A tyrosine lies amid the β-strands of this binding site, with a phenylalanine to one side and basic residues to the other. The target is a nicotinate-nucleotide adenylyltransferase from Flavobacteriaceae, and the binder is a 76-residue miniprotein with two helices joined by a loop.

Target: MRTLVSILAVCLTFASYAQKDNNQATSIALEDVLITSNANYLQAVQDESTPATVKKLQREVATYSLRENSEFDQSVKTPFEMVFKNAHGQIDAFYDVSGKVISSYEKFRNILLPEPIRDQVFHDNLDWEMISNQYSSSYTLDNKIRRTYKIKLQNGKHKKDVIIKLPN

Starting binder: WPWWWWWLLLLFSLLLSLIRKIIKIIIIIIIAISILNRMNQRDEDGDDWDDEDDREERKEIIIILLKYFFREFLEE

Predicted complex (target, then binder):
């Protein structure tokens, strides 16, 4: 009786430990896999020259759980498209069946420029006023990240565009 | 002529296999066109800048998606 109970207790403890690690590790590992798989996405698209409002939406892209989407069907071989929007623009994100971002395209208008971008624009353009701006980026798994600021400046009746393509 | 029945079954099986592959290709093309149209419509909001670089970036995204689709399709 005690030997059977001890064997059952060890098995239950091992199953509980494995199930706890599996469930918690599965939930954390799924989030960690999404964050880890999408850590390359975040590392590629985020730095100090990335607008803060864009960073917030990009984190939503990186942590999105496809299994909670009722339209997600793992039996269909498709990059799954999700669109994430805020007041300034949107991110079109494309996921594989494992939830990894395989590509994205973003466009945002009239955002608060990060300090490095403001300094670069106005260091060379004293007495000019910003009318509008646009931030865009594209990301692919082939290590192709493209980030571009387009700023429209005005001085009286003179207008000009400043285009800043960020380094990879 | 019982063997010609087997020829008809083989032909029918080959036809079904070919039709399945054709349908899969058509579905992939429709999905790619739908994605491109949605991306283009989302960008057509009286944009201050309508430059070719943005169009090329969207096309590169679609090309990468198509390569991903075709790779999985070819493995079947």
């Amino acid at each position: 009786m005690r030997t059977l109970v001890s064997i059952l207790a060890v098995c239950l403890t091992f199953a509980s430990y494995a199930q706890k690690d599996n469930n918690q590790a599965t939930s954390i590992a799924l989030e960690d896999v999404l964050i880890t798989s999408n850590a390359n996405y975040l590392q590629a698209v985020q730095d100090e020259s990335t607008p803060a409002t864009v960073k917030k939406l990009q984190r939503e892209v990186a942590t999105y759980s496809l299994r909670e989407n009722s339209e997600f069907d793992q039996s269909v071989k498709t990059p799954f498209e999700m669109v994430f929007k805020n007041a300034h623009g949107q991110i079109d994100a494309f996921y594989d069946v494992s939830g990894k971002v395989i590509s994205s395209y973003e466009k945002f208008r009239n955002i608060l420029l990060p300090e490095p971008i403001r300094d670069q624009v106005f260091h060379d353009n004293l007495d000019w006023e910003m009318i509008s701006n646009q931030y865009s980026s594209s990301y692919t798994l082939d290590n192709k990240i493209r980030r571009t600021y387009k700023i429209k400046l005005q001085n009286g009746k003179h207008k000009k565009d400043v285009i800043i393509k960020l380094p990879n | 002529w019982p063997w010609w029945w087997w020829w008809l079954l083989l032909l029918f099986s080959l036809l079904l296999s070919l039709i399945r592959k054709i349908i899969k290709i058509i579905i992939i093309i429709i999905i790619a066109i739908s994605i491109l149209n949605r991306m283009n419509q989302r960008d057509e909001d009286g944009d201050d800048w309508d430059d070719e670089d943005d169009r090329e970036e969207r096309k590169e995204i679609i090309i990468i998606l198509l390569k991903y689709f075709f790779r999985e399709f070819l493995e079947e």

All structures and outcomes here are computed, not measured in a laboratory. Each step changes the parent, meaning the best design so far. Residues numbered up to 76 are the binder's here, and higher numbers are the target's.

Step 1. Would Ile61Val/Phe69Tyr be a stronger or a weaker candidate for binding?

Result: Neither; it is predicted to be equivalent, so the parent stays. On the second helix, the smaller Val61 touches target Phe94 instead of Ser138. Tyr69 keeps the old ring's contacts with Thr78 and Pro79 but not Lys77.

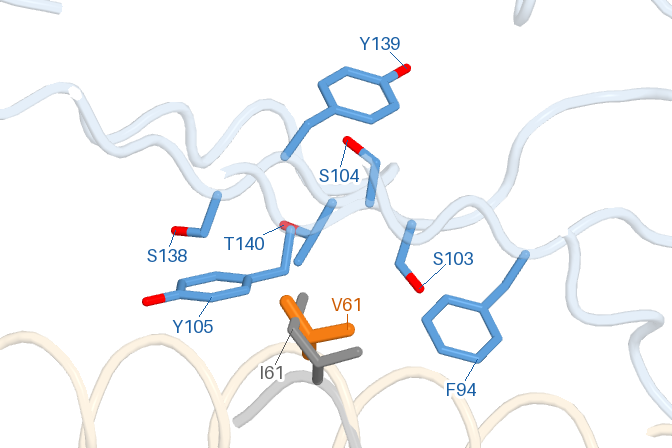
Ile61Val near Phe94 and Ser138, with the old side chain gray, the new one orange and target residues blue. Here and below, any dashes link polar atoms that lie close in one sampled model; the description keeps to bonds found in a majority of the models.

Step 2. Which label fits Arg38Met/Glu72Asp/Glu76Arg: beneficial, detrimental or neutral?

Result: Detrimental, by prediction, and the parent stays. In the parent, Arg38 on the first helix pairs with target Glu81, while Glu72 and Glu76 lie against Lys77. The variant cannot be placed reliably, but removing one complementary charge and reversing another may explain the decline.

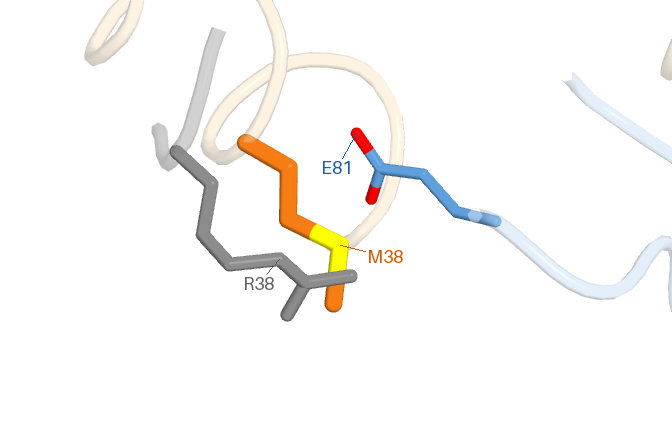
Arg38Met beside target Glu81.

Step 3. Is binding impaired by Asp54Gln/Glu60Tyr?

Result: No, predicted binding is preserved, and the parent stays. These second-helix changes give up salt bridges from Asp54 to target Lys107 and Lys150, and from Glu60 to Arg146. Tyr60 hydrogen-bonds to Asn143 and Glu57 takes over the Arg146 pairing, perhaps compensating.

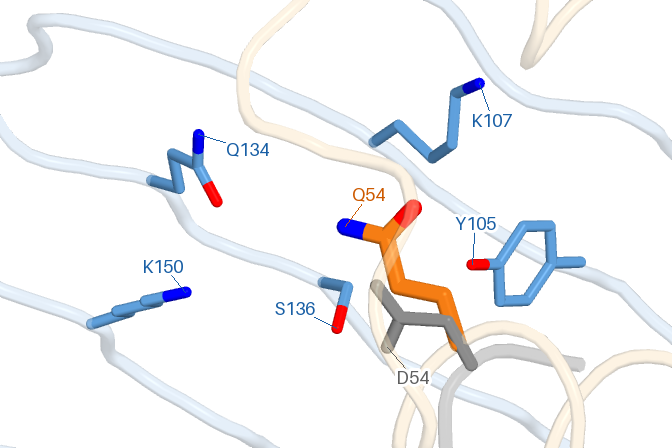
Asp54Gln near target Lys107, Gln134 and Lys150.

Step 4. If we introduce Asp43Tyr/Gly46Leu, should we expect the binder to improve?

Result: Yes, a large improvement is expected, and this becomes the parent. Near the end of the first helix, Asp43 bonded to target Tyr105 and Lys107, while Gly46 had no lasting contact. Tyr43 lies against Gln90, Asp92, Tyr105 and Lys107 and hydrogen-bonds to the backbone of Asp92 and Tyr105. Leu46 meets Gly89, Lys107 and Arg109. Together they probably cover the sheet better, outweighing the lost salt bridge.

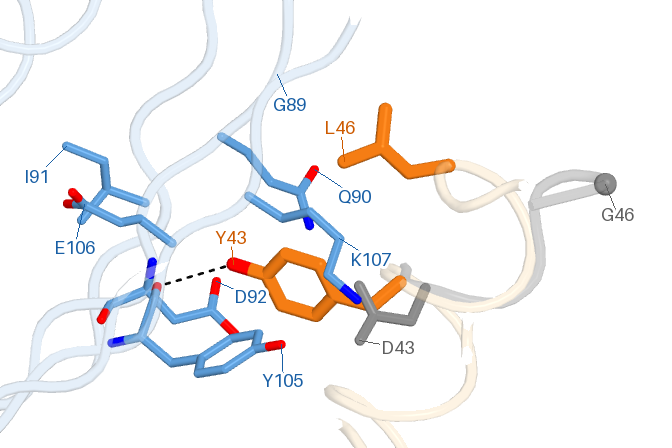
Asp43Tyr/Gly46Leu near target Gly89, Asp92, Tyr105 and Lys107.

Step 5. Would Met39Asn/Glu57Tyr make a stronger or a weaker candidate?

Result: Much weaker, the prediction suggests, so it is dropped. In the parent, Met39 on the first helix rests on target Asp92, Phe94 and Tyr105, and Glu57 on the second meets Ser138 and Arg146. The variant has no dependable placement. Short, polar asparagine may suit the aromatic patch poorly, but either change could be responsible.

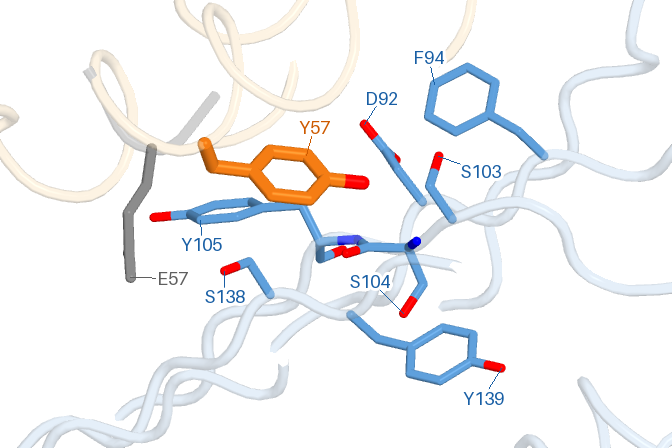
Glu57Tyr near target Tyr105 and Ser138, with the variant overlaid on the parent's pose.

Step 6. Is Leu65Phe/Phe69Thr beneficial, detrimental or neutral?

Result: Beneficial in the prediction, making it the new parent. On the second helix, Phe65 keeps leucine's contacts with target Phe94 and Ile102, while Thr69 gives up the Lys77–Pro79 loop. Ile61 gains a hydrogen bond from its backbone to Ser103, and Tyr43 another to Asp92. Moving the aromatic bulk one turn may seat the helix better.

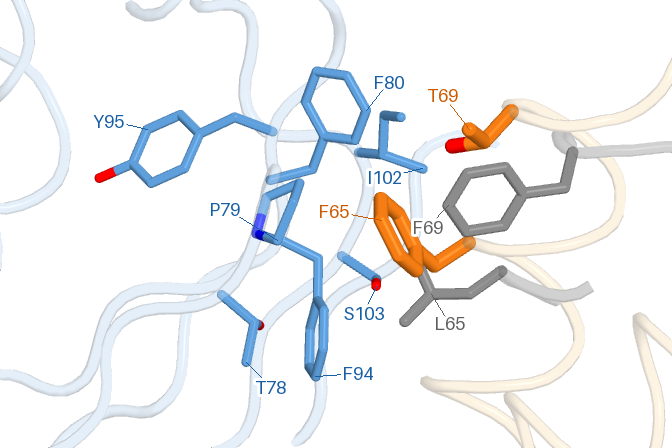
Leu65Phe/Phe69Thr near target Pro79, Phe94 and Ile102.

Step 7. Does Asp51Glu/Glu60Leu/Phe65Tyr impair binding?

Result: No, modelled binding holds about level, and the parent stays. Glu51 in the loop keeps the salt bridge to target Lys150, and Glu57 again replaces Glu60 as the partner of Arg146. Tyr65 adds hydrogen bonds to the backbone of Phe80 and Tyr95, with no net gain for the combination.

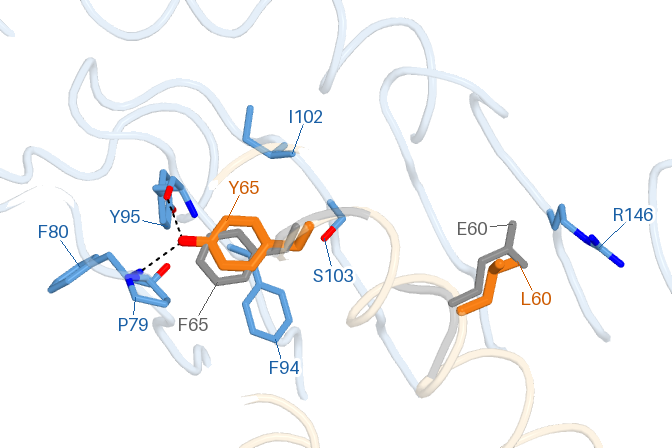
Phe65Tyr and Glu60Leu with target Phe80, Phe94, Tyr95 and Arg146.

Step 8. Should we expect improvement from Tyr43Ser/Asp47Leu?

Result: No, expect a decline; the parent stays. Ser43 touches only target Lys107, losing the tyrosine's broad packing and hydrogen bonds. Leu47 in the loop trades a hydrogen bond to Gln134 for packing against it and Lys107. The missing ring is the likelier cause, though it is not tested alone.

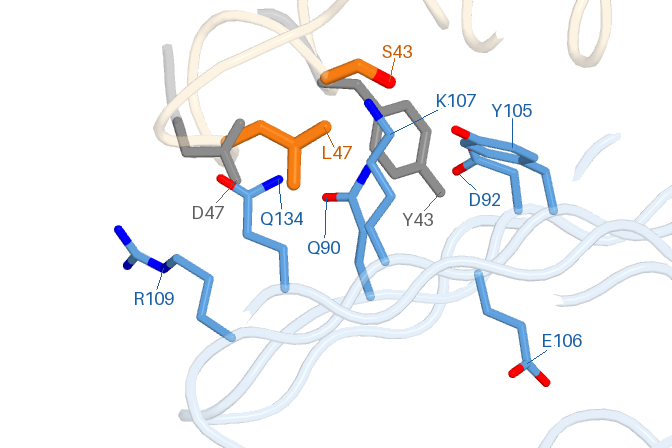
Tyr43Ser/Asp47Leu near target Asp92, Tyr105, Lys107 and Gln134.

Step 9. Would Arg42Tyr/Leu46Ala be a stronger or a weaker candidate?

Result: Weaker, as modelled, and it is not kept. On the first helix, Tyr42 hydrogen-bonds to target Gln90 but cannot replace arginine's salt bridges to Glu81 and Asp92. Ala46 loses the contacts with Lys107 and Arg109, probably because a methyl group reaches too little of the surface.

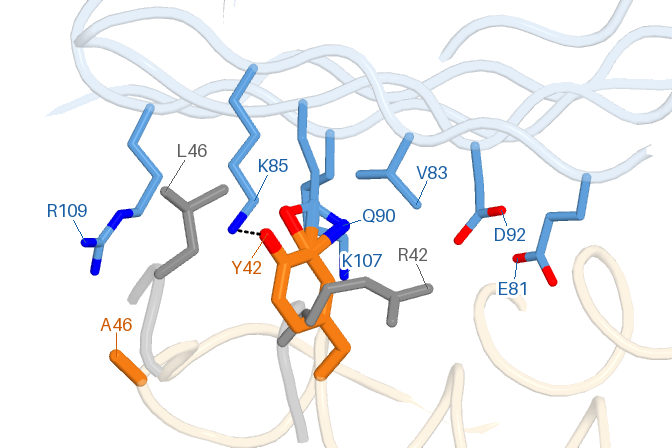
Arg42Tyr/Leu46Ala near target Glu81, Asp92, Lys107 and Arg109.

Step 10. Which label suits Trp49Asn/Asp54Gln: beneficial, detrimental or neutral?

Result: Neutral, by prediction, so the parent stays. Trp49 in the loop spreads over target Asn133, Gln134, Lys150–Lys152 and Asp161, whereas Asn49 only bonds to Gln134 through its backbone. Gln54 exchanges salt bridges for hydrogen bonds to Lys107, Gln134 and Ser136. The tryptophan may contribute less than its footprint suggests.

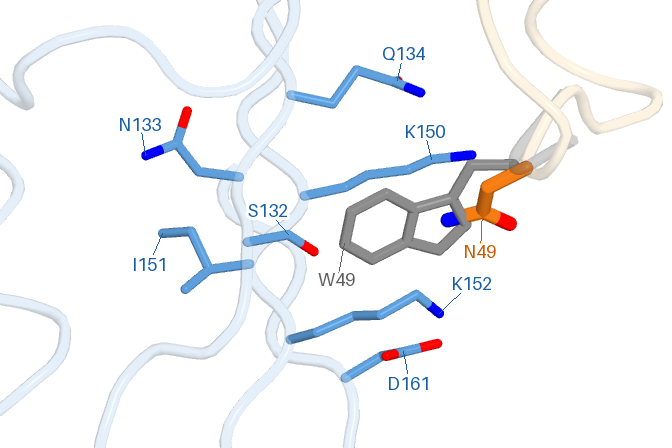
Trp49Asn near target Gln134, Lys150 and Asp161.

Step 11. Is binding impaired by Arg42Asp/Asp54Glu/Phe65Tyr?

Result: No, it is predicted to be preserved, and the parent stays. Asp42 loses arginine's salt bridges and hydrogen-bonds to target Gln90, while Arg38 picks up Asp92. Glu54 keeps both lysine partners, and Tyr65 again bonds to the target backbone. Arg42 thus looks replaceable here, which points tentatively to Leu46Ala in step 9.

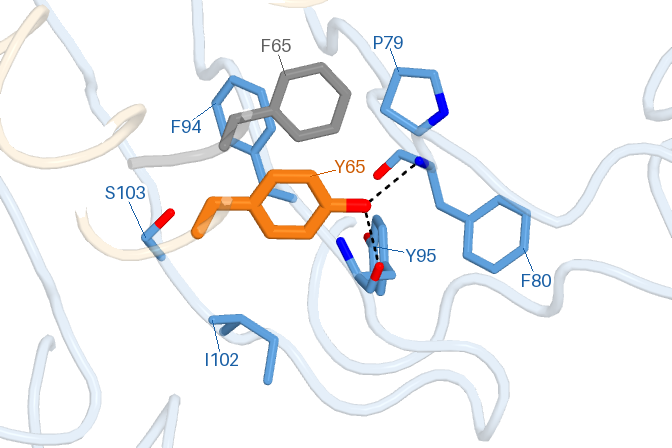
Phe65Tyr near target Phe80, Phe94 and Tyr95.

Step 12. If we introduce Ile61Tyr/Tyr68Ala, should the binder improve?

Result: No, a decline is expected, and the parent stays. Tyr61 reaches beyond isoleucine's patch to hydrogen-bond with target Glu81 and the Ala93 backbone, but the first helix loses contacts with Glu81 and Phe94. Ala68 gives up the ring's packing on Ile102 and Leu141. Crowding at 61, lost coverage at 68, or both could be the cause.

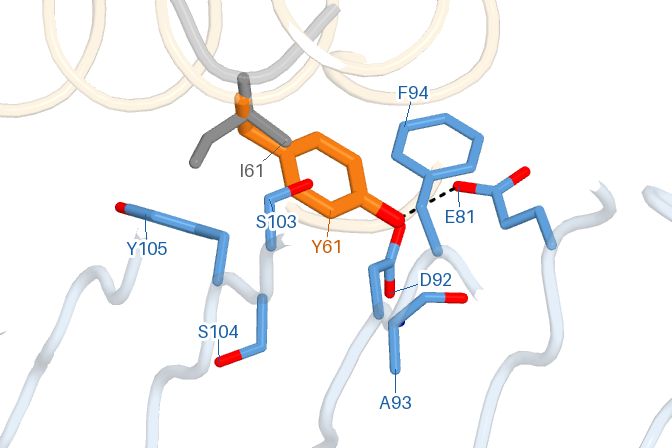
Ile61Tyr near target Glu81, Ala93 and Phe94, with the parent overlaid on the new pose.

Step 13. Would Trp49Pro/Ile61Val make a stronger or a weaker candidate?

Result: Neither; the prediction is about equal, and the parent stays. Pro49 has no persistent target contact, again suggesting that the tryptophan is dispensable. Val61, β-branched like isoleucine, keeps the packing on target Phe94 and Ser103–Tyr105.

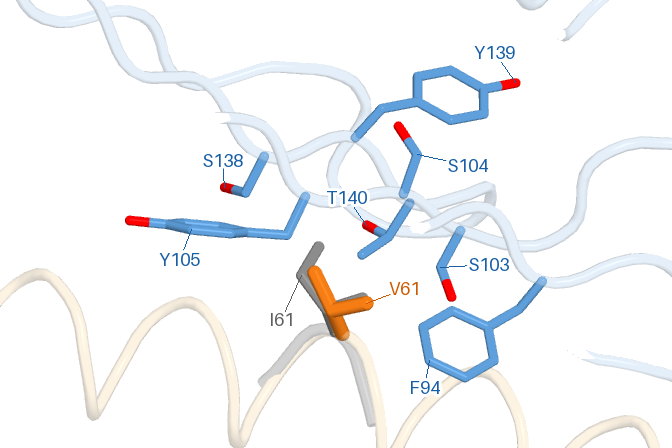
Ile61Val against target Phe94, Ser103, Ser104 and Tyr105.

Step 14. Is Asp54Ile/Glu57Leu beneficial, detrimental or neutral?

Result: Strongly detrimental in the prediction, so it is dropped. Ile54 loses the salt bridges to target Lys107 and Lys150, and Leu57 swaps a hydrogen bond to Ser138 for packing on Tyr105. The binder shifts, loosening contacts at Met39 and Tyr43. Since glutamine is tolerated at 54, lost polarity is a likelier explanation than lost charge at that position. Glu57 is replaced in step 5 too, but never alone.

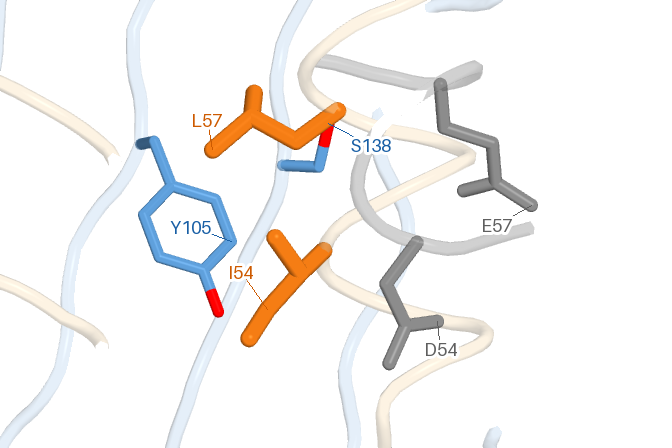
Asp54Ile/Glu57Leu near target Tyr105 and Ser138, with the parent overlaid on the new pose.

Step 15. Does Ile28Ala/Asp47Gly/Glu72Tyr impair binding?

Result: Not at all; predicted binding is enhanced, and this becomes the parent. Position 28 on the first helix has no lasting target contact either way, and Gly47 gives up a hydrogen bond to Gln134. Glu72 had drifted out of contact, whereas Tyr72 packs against target Lys77–Pro79 and Val97 and hydrogen-bonds to the Lys77 backbone. This anchor near the end of the second helix plausibly helps, though all three changes come together.

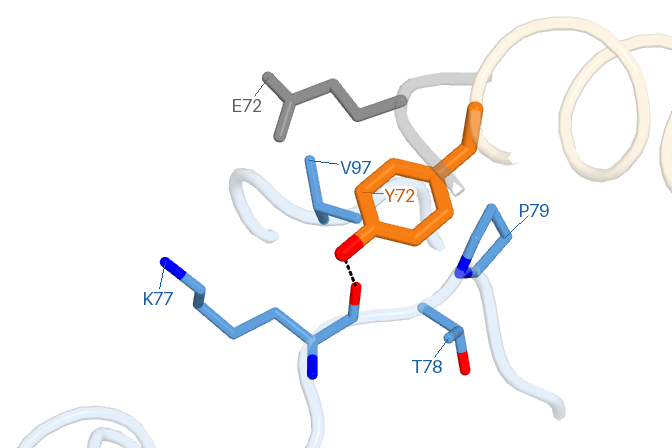
Glu72Tyr near target Lys77, Thr78, Pro79 and Val97, with the parent overlaid on the new pose.

Step 16. Should we expect improvement from Leu46Asp/Gly47Asn/Ile61Val?

Result: No, expect a decline; the parent stays. Asp46 only grazes target Arg109, losing leucine's packing on Gly89 and Lys107. Asn47 finds no stable partner, while Val61 keeps most of its predecessor's contacts. Despite the basic neighbours, position 46 seems to favor nonpolar bulk over negative charge.

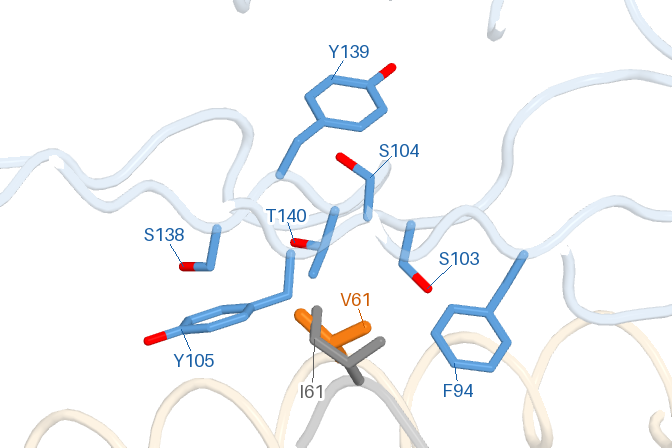
Ile61Val near target Phe94, Ser103 and Ser138.

Step 17. Would Tyr43Asp/Trp49Phe/Asp51Ser be a stronger or a weaker candidate?

Result: Weaker, the prediction suggests, and the parent stays. Asp43 regains its salt bridge to target Lys107 but loses Gln90, Asp92 and the bonds to the sheet's backbone. Phe49 keeps tryptophan's packing without its hydrogen bonds, and Ser51 gives up the Lys150 salt bridge. As in step 8, losing Tyr43 is the leading suspect.

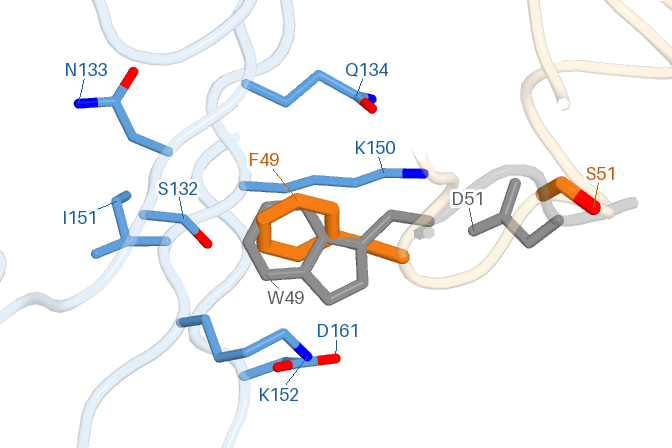
Trp49Phe/Asp51Ser near target Gln134, Lys150 and Asp161.

The best design comes from step 15 and carries Ile28Ala/Asp43Tyr/Gly46Leu/Asp47Gly/Leu65Phe/Phe69Thr/Glu72Tyr. It is predicted to bind far better than the start, with a confidently modelled interface.

Final binder: WPWWWWWLLLLFSLLLSLIRKIIKIIIAIIIAISILNRMNQRYEDLGDWDDEDDREERKEIIIIFLKYTFRYFLEE

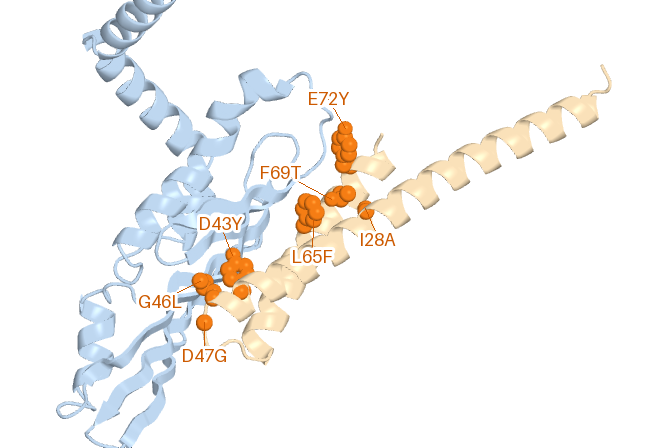
The final complex, with the target pale blue, the binder pale orange and side chains that differ from the start as orange spheres.

What does this target want from a binder? The predictions favor tyrosine at 43, packing across target Gln90, Asp92, Tyr105 and Lys107 while hydrogen-bonding to the backbone, with leucine beside it at 46. Around target Phe94 they favor nonpolar Met39, isoleucine or valine at 61, and phenylalanine or tyrosine at 65. Tyrosines at 68 and 72 extend the interface to Ile102 and the Lys77–Pro79 loop. They also favor retaining Arg38 opposite Glu81, a polar or acidic residue at 54, and Glu57, while positions 42, 49 and 60 appear more forgiving.

Because the changes come in groups, these assignments are inferences. The predictions argue against small or acidic residues at 43 and 46, against making both 54 and 57 hydrophobic, and against enlarging 61 while trimming 68.